The starting design is a 63-residue minibinder whose three helices lie against a mostly helical surface of a TetR-family transcriptional regulator from Halobacteriales.

Target sequence: MGTEGDAGNSASEGDTGSGTATDAAGDTHEAIMGATYRALCEHGYADLTMQDIADEFDKSRSLLHYHYDTKEDLLLAFVDQMVGWIGDRLAETETDEPLPRLAEYVDRFVIEPDESDRQTFAVAIAELRVQAVHHPQFREKLQAHYERNVETVADILADGIEAGVFRDVDPERVGEAIYTAMVGARTYQVTLGAADATRRMRDAIAEFVIRELLVADRDVPEYVG

Starting binder sequence: SSDKDKILEAPKKFFNEAIEEEKKKTGIKDSGEALAAVLRNAFKDGNIDAIIAVFIILLLYFF

Predicted starting complex, target first:
Amino acid sequence: MGTEGDAGNSASEGDTGSGTATDAAGDTHEAIMGATYRALCEHGYADLTMQDIADEFDKSRSLLHYHYDTKEDLLLAFVDQMVGWIGDRLAETETDEPLPRLAEYVDRFVIEPDESDRQTFAVAIAELRVQAVHHPQFREKLQAHYERNVETVADILADGIEAGVFRDVDPERVGEAIYTAMVGARTYQVTLGAADATRRMRDAIAEFVIRELLVADRDVPEYVG
Amino acid sequence: SSDKDKILEAPKKFFNEAIEEEKKKTGIKDSGEALAAVLRNAFKDGNIDAIIAVFIILLLYFF
């Protein structure tokens, strides 16, 4: 029964749809991904079939099979879509100001002692990285995720440089250093039992990286400290 | 919360069910350890389970 902008946005309801005819292929892709998401949520993975996905799909089953021959092909495409949605989520901030945006981004990596679900999932991500060594398709998806995260931080830094908030540094190099340090701290925290490693790394980044980025004597915002 | 936060609810439920099933099968008590075992087995089998596990973990990694 899901209708997350598929049929309702493209054809029968949308004057907008008629004005954007070049989006027809994108509308079908989004409809298939929405149908896949709803089917996965309802049936779980173990029992999921192409028929279950087709049942959520507002358009013809023939159109679904035209795009994807197998459940595996479809689910690989769906993983790509979810990586994109996660990347978009990471770019969202409560503020447009570069320094608080940077602090907010870094703070998202901190795992507090009472966040057991996040700790469980951080363990699983560490395992996934190990498994990617032998599975090129998954390695490629993790690489895309890595690149999106570095880009997100680099964009925040570039905005701050343009605004005169940050010193003129290479935003991609600094962004990669920040991202990699926080990922490393997460991994260390959950695999070696270092209960506050992410908090300590956030504090170190605030003291030794963010402070050194600032033009003049600006204070590091509360989000980091 | 946003509509994107709702995206995570169903995968979390699916994922927690896989954890509990693994705990029952193996006797593992720690949820992180159980999930790592689910992933190792899925990748060892080289099948669609590994693809879904990657997807679910990526969704949940961020919050």
């Amino acid at each position: 029964m899901g209708t997350e902008g598929d049929a309702g946005n493209s054809a029968s309801e949308g004057d907008t749809g008629s004005g954007t005819a070049t989006d027809a292929a994108g509308d079908t892709h989004e409809a298939i991904m929405g149908a896949t998401y709803r089917a996965l949520c309802e049936h779980g993975y173990a029992d999921l079939t192409m028929q279950d996905i087709a049942d959520e799909f507002d358009k013809s089953r023939s159109l679904l099979h035209y795009h994807y021959d197998t459940k595996e092909d479809l689910l690989l495409a769906f993983v790509d879509q979810m990586v994109g949605w996660i990347g978009d989520r990471l770019a969202e901030t409560e503020t447009d100001e570069p320094l608080p945006r940077l602090a907010e981004y870094v703070d998202r990596f901190v795992i507090e002692p009472d966040e057991s679900d996040r700790q469980t999932f951080a363990v699983a991500i560490a395992e996934l990285r190990v498994q990617a060594v032998h599975h090129p398709q998954f390695r490629e998806k993790l690489q895309a995720h890595y690149e999106r995260n570095v880009e997100t931080v680099a964009d925040i830094l570039a905005d701050g440089i343009e605004a005169g908030v940050f010193r003129d540094v290479d935003p991609e190099r600094v962004g990669e250093a920040i991202y990699t340090a926080m990922v490393g701290a997460r991994t260390y925290q959950v695999t070696l039992g270092a209960a506050d490693a992410t908090r300590r790394m956030r504090d170190a980044i605030a003291e030794f990286v963010i402070r050194e980025l600032l033009v003049a004597d600006r204070d590091v915002p509360e989000y980091v400290g | 919360s946003s509509d994107k936060d709702k995206i995570l609810e169903a995968p979390k439920k699916f994922f927690n069910e896989a954890i509990e099933e693994e705990k029952k099968k193996t006797g593992i008590k720690d949820s992180g350890e159980a999930l790592a075992a689910v992933l190792r087995n899925a990748f060892k089998d080289g099948n669609i389970d590994a693809i879904i596990a990657v997807f679910i973990i990526l969704l949940l990694y961020f919050f």

Binder helix 1 meets target Tyr37, Cys41, Tyr45, Asp117 and Phe121. Helix 2 runs along the target from Thr120 to Phe138, with a salt bridge between binder Arg40 and target Glu127. Helix 3 presents hydrophobic side chains to target Leu75, Val79, Met82 and Ile86. All structures and binding effects described here are model predictions, and experiments might show otherwise. Each variant is compared with the parent sequence, meaning the best design up to that point.

F63P replaces the binder's terminal phenylalanine, which rests against target Arg89, Leu90 and Arg108. Predicted affinity decreases sharply. The variant cannot be placed reliably, possibly because proline cannot cover the leucine and the arginine stems as an aromatic ring does.

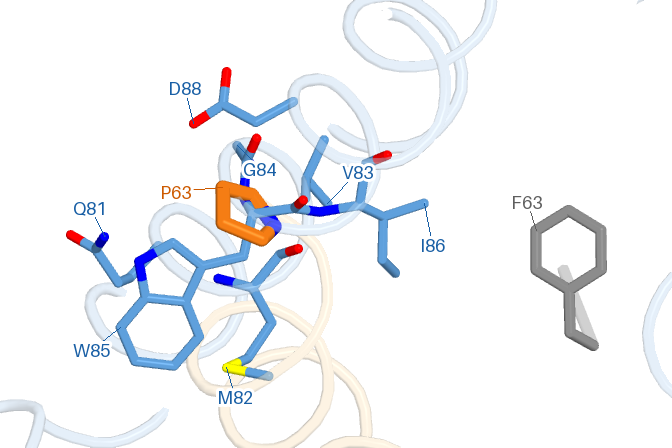
F63P overlaid on the parent pose near target Met82, Trp85 and Ile86, with the old side chain gray, the new one orange and target residues blue. Here and below, any dashes link polar atoms that lie close in one sampled model; only those that persist from model to model count as bonds in the text.

P11S changes a helix 1 proline that only grazes target Cys41. The variant is a far better predicted binder and becomes the parent sequence. Ser11 has no persistent target contact, although binder Lys12 gains packing against target Asp117. The benefit probably comes from removing proline, which lacks the amide hydrogen needed for regular helical hydrogen bonding.

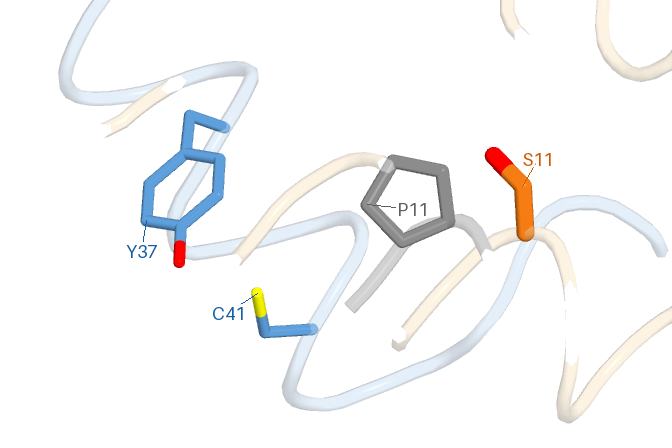
P11S beside target Tyr37 and Cys41.

In this background, F63P removes a ring that touches target Ile86, Leu90 and Arg108. It again comes out far behind in the prediction. No dependable pose emerges, consistent with the ring serving as a hydrophobic anchor.

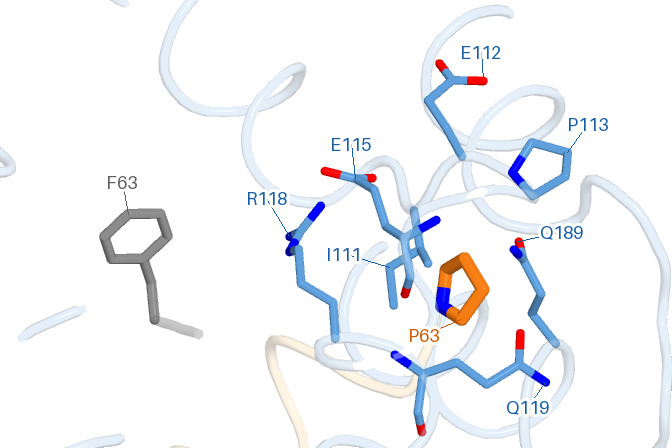
F63P overlaid on the parent pose, with target Ile111, Arg118 and Gln189.

F55Y adds a hydroxyl to a helix 3 ring surrounded by target Val79, Leu128, Phe138, Lys141 and Leu142. The substitution is expected to reduce affinity greatly. The binder's placement becomes uncertain, and a likely cause is the cost of burying a polar group in a close-fitting, largely nonpolar pocket.

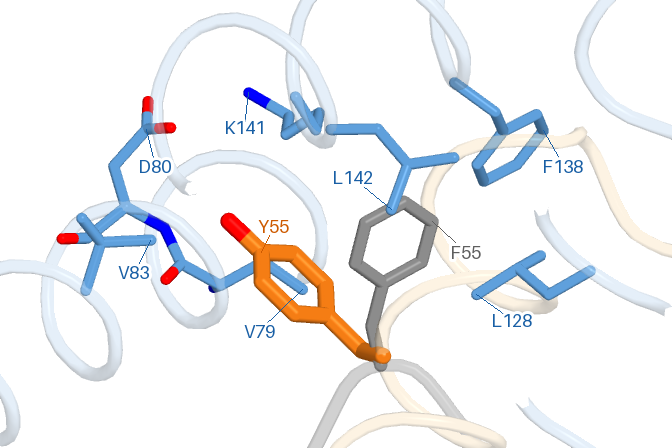
F55Y overlaid on the parent pose among target Val79, Leu128, Phe138 and Leu142.

F55I puts a branched aliphatic side chain in place of the same ring. This is a much poorer predicted binder. Ile55 still meets target Val79, Leu128 and Phe138, but not Lys141 or Leu142. The pose shifts, and binder Lys12 and Phe15 lose their packing with target Phe121, suggesting that an underfilled pocket can disturb helix 1 as well.

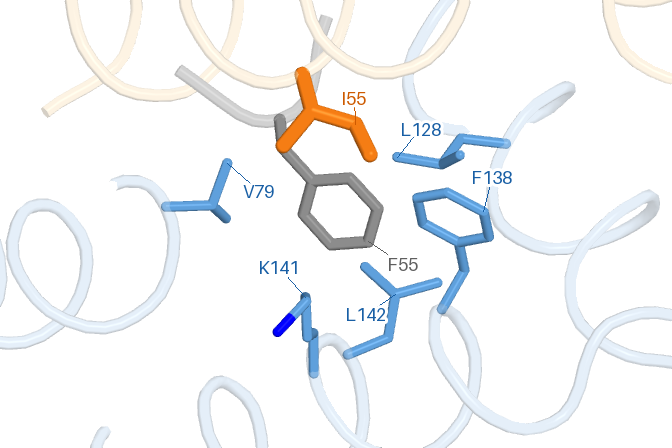
F55I with target Val79, Leu128, Phe138, Lys141 and Leu142.

I57Y enlarges a helix 3 residue that contacts target Phe121. Predicted affinity decreases substantially. Tyr57 keeps that contact and binder Leu58 and Tyr61 gain others, but binder Lys12 loses its packing with target Asp117 and Phe121, as does binder Phe14 with target Tyr45. The bulkier ring may be accommodated at the expense of helix 1.

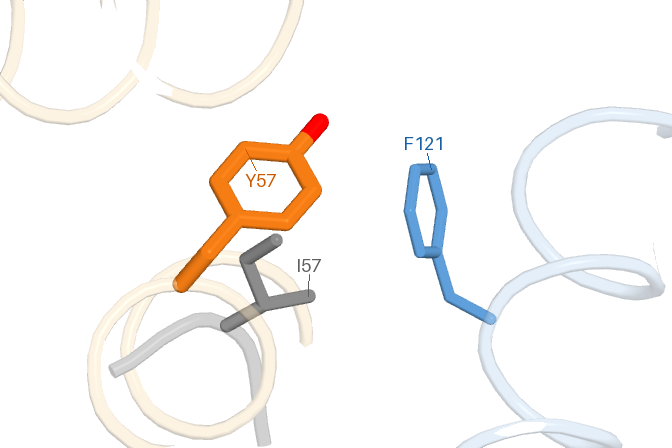
I57Y next to target Phe121.

In helix 2, L39F replaces a leucine lying against target Glu127 and Leu128. The variant falls far behind in the prediction. It has no well-defined pose, perhaps because the rigid ring needs more room than the facing helices allow.

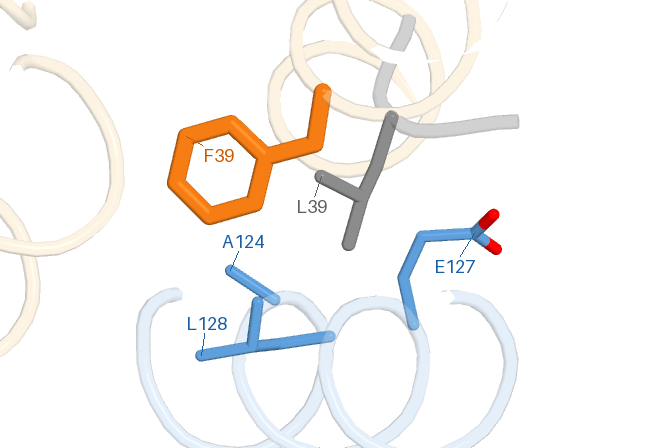
L39F with target Ala124, Glu127 and Leu128.

L59K introduces a charge into helix 3, where leucine contacts target Val79, Met82, Val83, Ile86 and His145. A large reduction in affinity is expected. The complex is not reliably modelled, plausibly because lysine would have to shed water to enter this mainly hydrophobic patch.

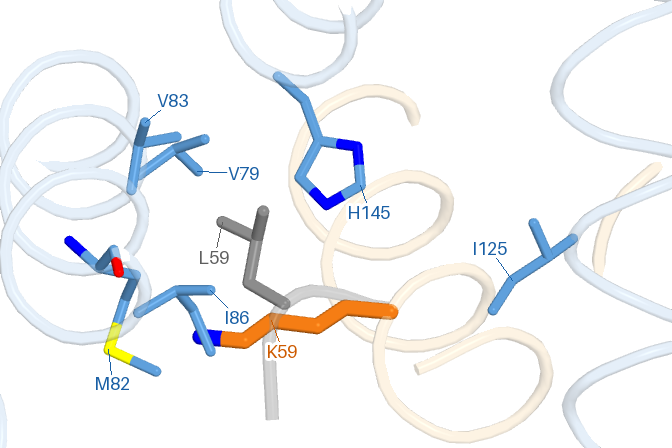
L59K overlaid on the parent pose near target Val79, Met82, Ile86 and His145.

I52L exchanges a helix 3 isoleucine, seated against target Tyr45 and Leu75, for its isomer. The result is a far poorer predicted binder. There is no trustworthy pose to explain the loss, but with size and hydrophobicity nearly unchanged, the position of the branch seems to matter.

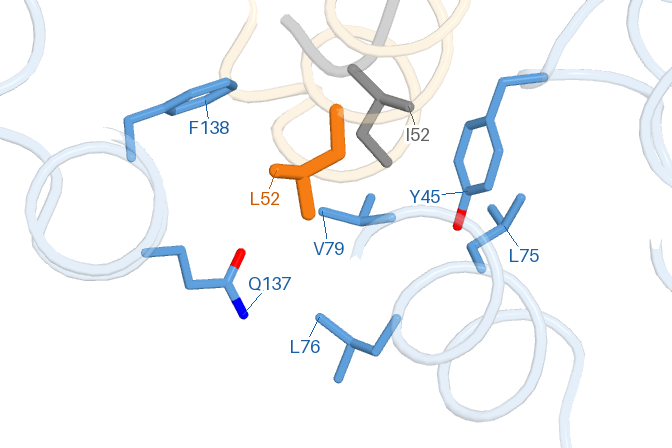
I52L among target Tyr45, Leu75, Leu76 and Val79.

L59Q places a neutral amide where leucine meets the target patch around Met82 and Ile86. Predicted affinity decreases steeply. As with lysine, the binding arrangement is unresolved, which suggests that the patch disfavors polarity even without a charge.

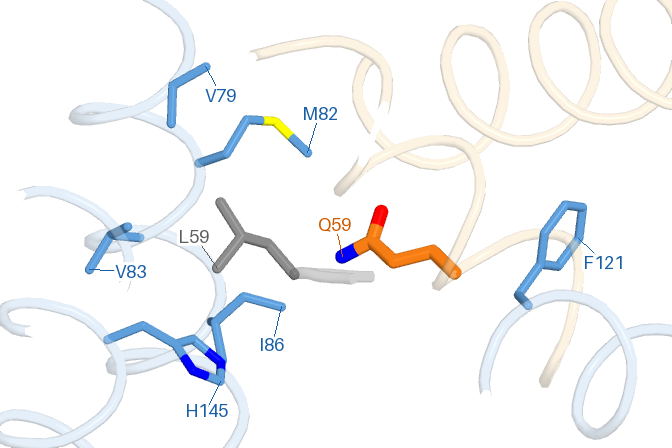
L59Q overlaid on the parent pose near target Met82, Val83, Ile86 and His145.

F55L substitutes leucine for the ring in the target pocket lined by Val79, Phe138 and Leu142. It comes out behind in the prediction, though less severely than F55I. Leu55 touches target Leu128, Phe138 and Lys141 but misses Val79 and Leu142, and binder Leu59 loses target Met82. Leucine apparently fills only part of the space that phenylalanine occupies.

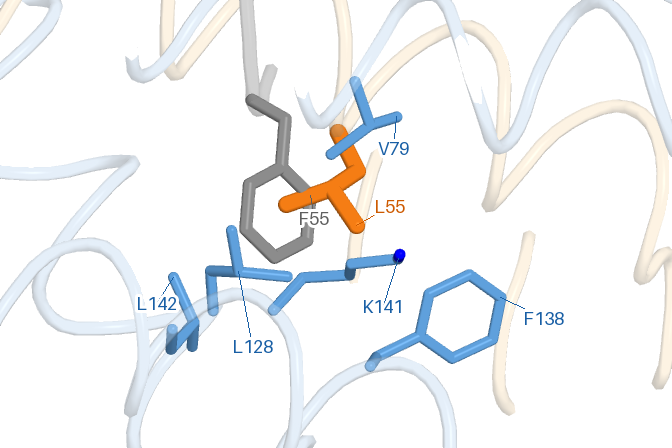
F55L with target Val79, Leu128, Phe138, Lys141 and Leu142.

F43N alters a helix 2 ring nestled among target Leu128, Gln131, His135 and Phe138. This substitution is expected to reduce affinity strongly. No reliable placement is found, presumably because a small amide cannot supply the same broad nonpolar and aromatic contact.

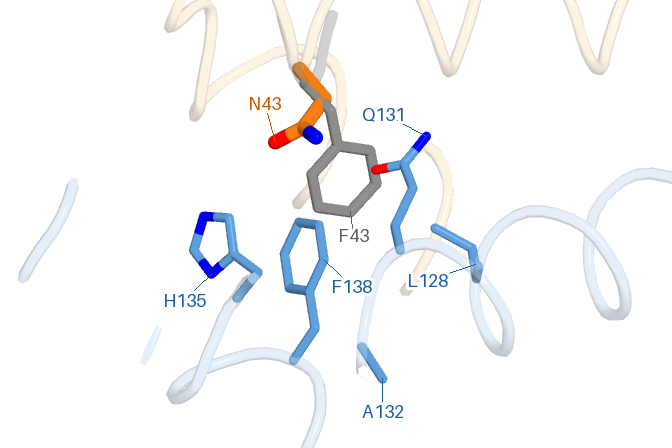
F43N beside target Leu128, Gln131, His135 and Phe138.

S31L replaces a helix 2 serine in marginal contact with target Thr120. The variant is a much poorer predicted binder. Its pose is uncertain; crowding by leucine is possible, but the contacts do not establish a cause.

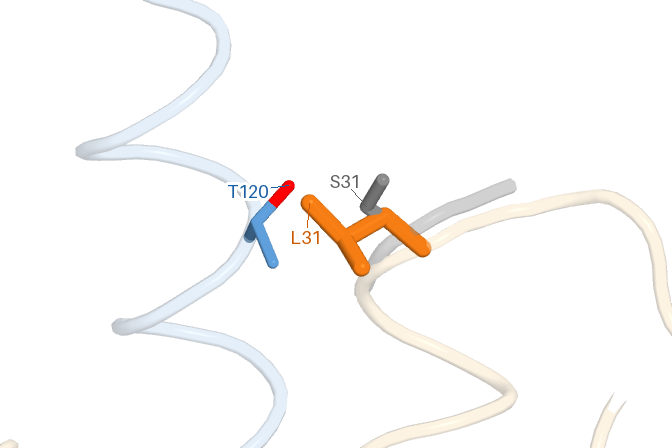
S31L near target Thr120.

F14R puts a charged side chain in helix 1, where phenylalanine covers target Tyr45 and Ala46. Predicted affinity decreases. Arg14 retains Ala46 but loses Tyr45, and binder Lys12 no longer packs against target Asp117. Ring-to-ring contact probably helps hold the helix on this target loop.

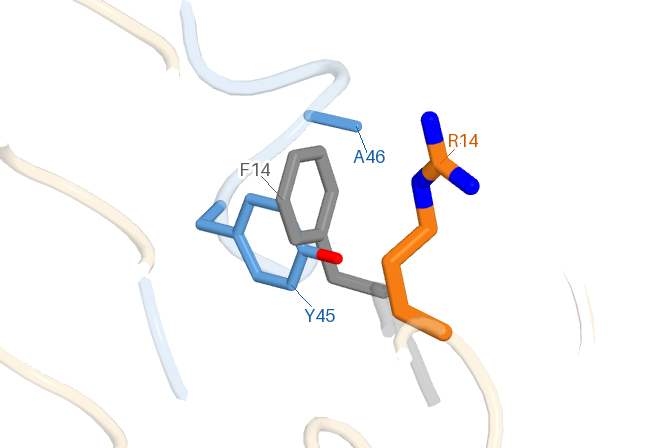
F14R with target Tyr45 and Ala46.

D49E lengthens an acidic helix 3 residue that touches target Tyr45 and forms a salt bridge with target Lys71. The substitution is expected to enhance affinity greatly and joins P11S in the parent sequence. Glu49 keeps both interactions, while binder Asp3 gains a backbone hydrogen bond with target Tyr37 and binder Lys12 loses its packing with target Asp117. The extra methylene may let the charge pair persist as the binder settles more favorably, although the local contacts alone do not explain the gain.

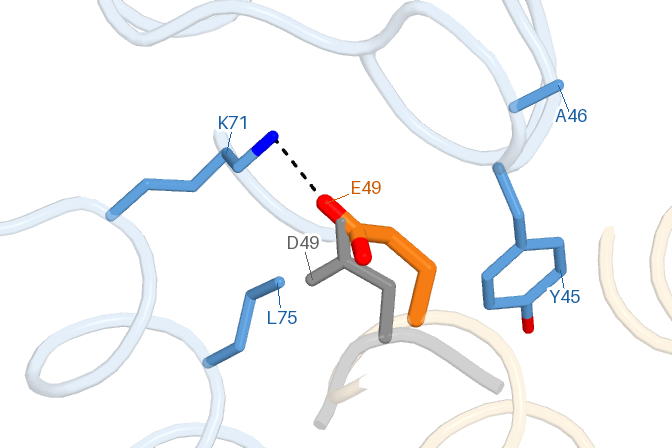
D49E with target Tyr45, Ala46, Lys71 and Leu75.

F63P is applied to this parent sequence, in which Phe63 lies against target Arg89, Leu90 and Arg108 and makes backbone hydrogen bonds with target His145 and Asn149. Once more, predicted affinity decreases sharply. The pose is again unreliable, and proline may compromise both the packing and the terminal backbone geometry.

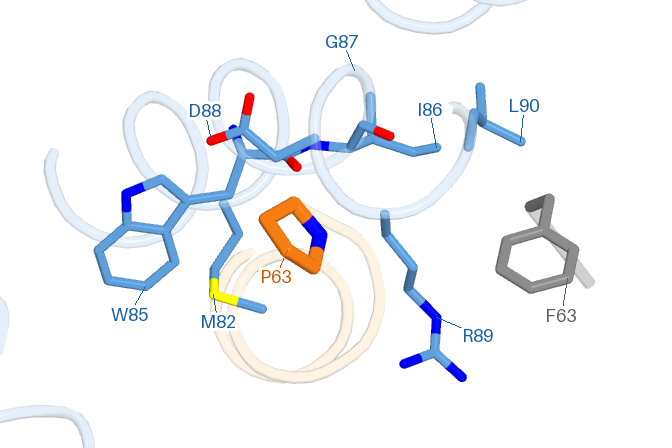
F63P overlaid on the parent pose near target Ile86, Arg89 and Leu90.

S11F replaces the helix 1 serine, which now touches and hydrogen-bonds to target Tyr45. Predicted affinity is essentially unchanged, so serine stays. Phe11 contacts target Leu40 and Tyr45, but the serine hydrogen bond is lost, as is that between binder Asp3 and target Tyr37, and binder Lys4 approaches the like-charged target Arg108. Gains and losses may cancel, consistent with the earlier benefit at this position arising mainly from proline removal.

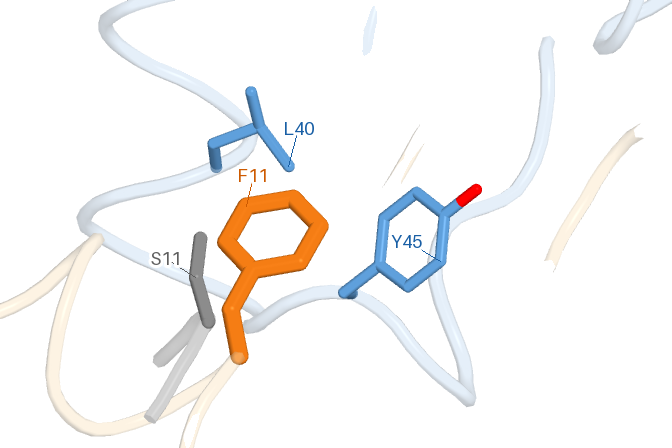
S11F beside target Leu40 and Tyr45.

L35A shortens a helix 2 leucine that contacts target Thr120, Phe121 and Ala124. The variant comes out ahead in the prediction, and the substitution is kept. Ala35 only brushes Thr120 and Ala124, but binder Phe15, Asn16 and Val54 gain contact with target Ala124, Phe121 and Ile125, respectively. Less bulk here probably lets helices 1 and 3 approach the target more closely.

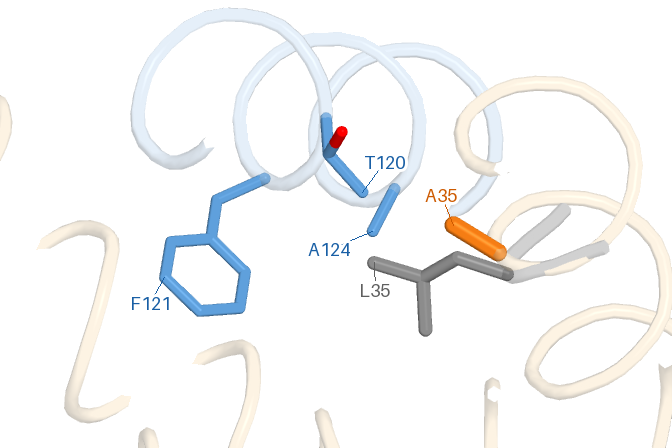
L35A with target Thr120, Phe121 and Ala124.

The best design of the series, P11S/L35A/D49E, is a far better predicted binder than the starting design, and its interface is modelled with confidence.

Final binder sequence: SSDKDKILEASKKFFNEAIEEEKKKTGIKDSGEAAAAVLRNAFKDGNIEAIIAVFIILLLYFF

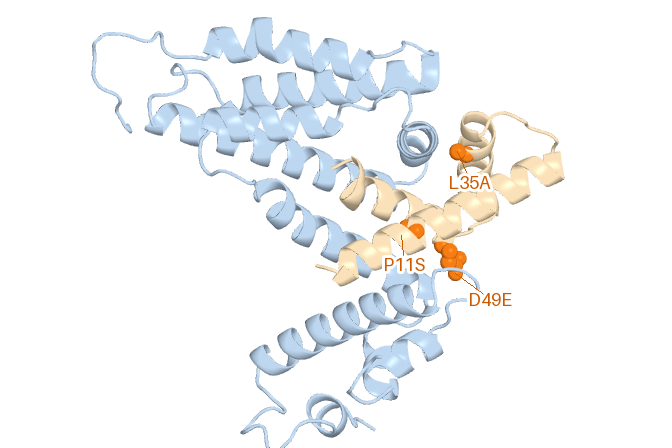
The whole final complex, with the target pale blue, the binder pale orange and the P11S/L35A/D49E side chains as orange spheres.

For this target, the predictions favor a closely fitted hydrophobic interface. On the binder, that means phenylalanine at positions 43 and 55 against target Leu128 and Phe138, at 14 against target Tyr45, and at 63 near target Leu90. Aliphatic residues complete the fit, with leucine at 39, isoleucine at 52 and leucine at 59. Around this core, the predictions prefer glutamate to aspartate at 49, opposite target Lys71, a small alanine at 35, and serine or phenylalanine over proline at 11. They disfavor polar or charged replacements at 14, 43, 55 and 59, the bulkier residues tried at 31, 39 and 57, and proline at 63. Hydrophobicity alone appears insufficient, since a smaller side chain at 55 or a differently branched one at 52 also lowers predicted affinity.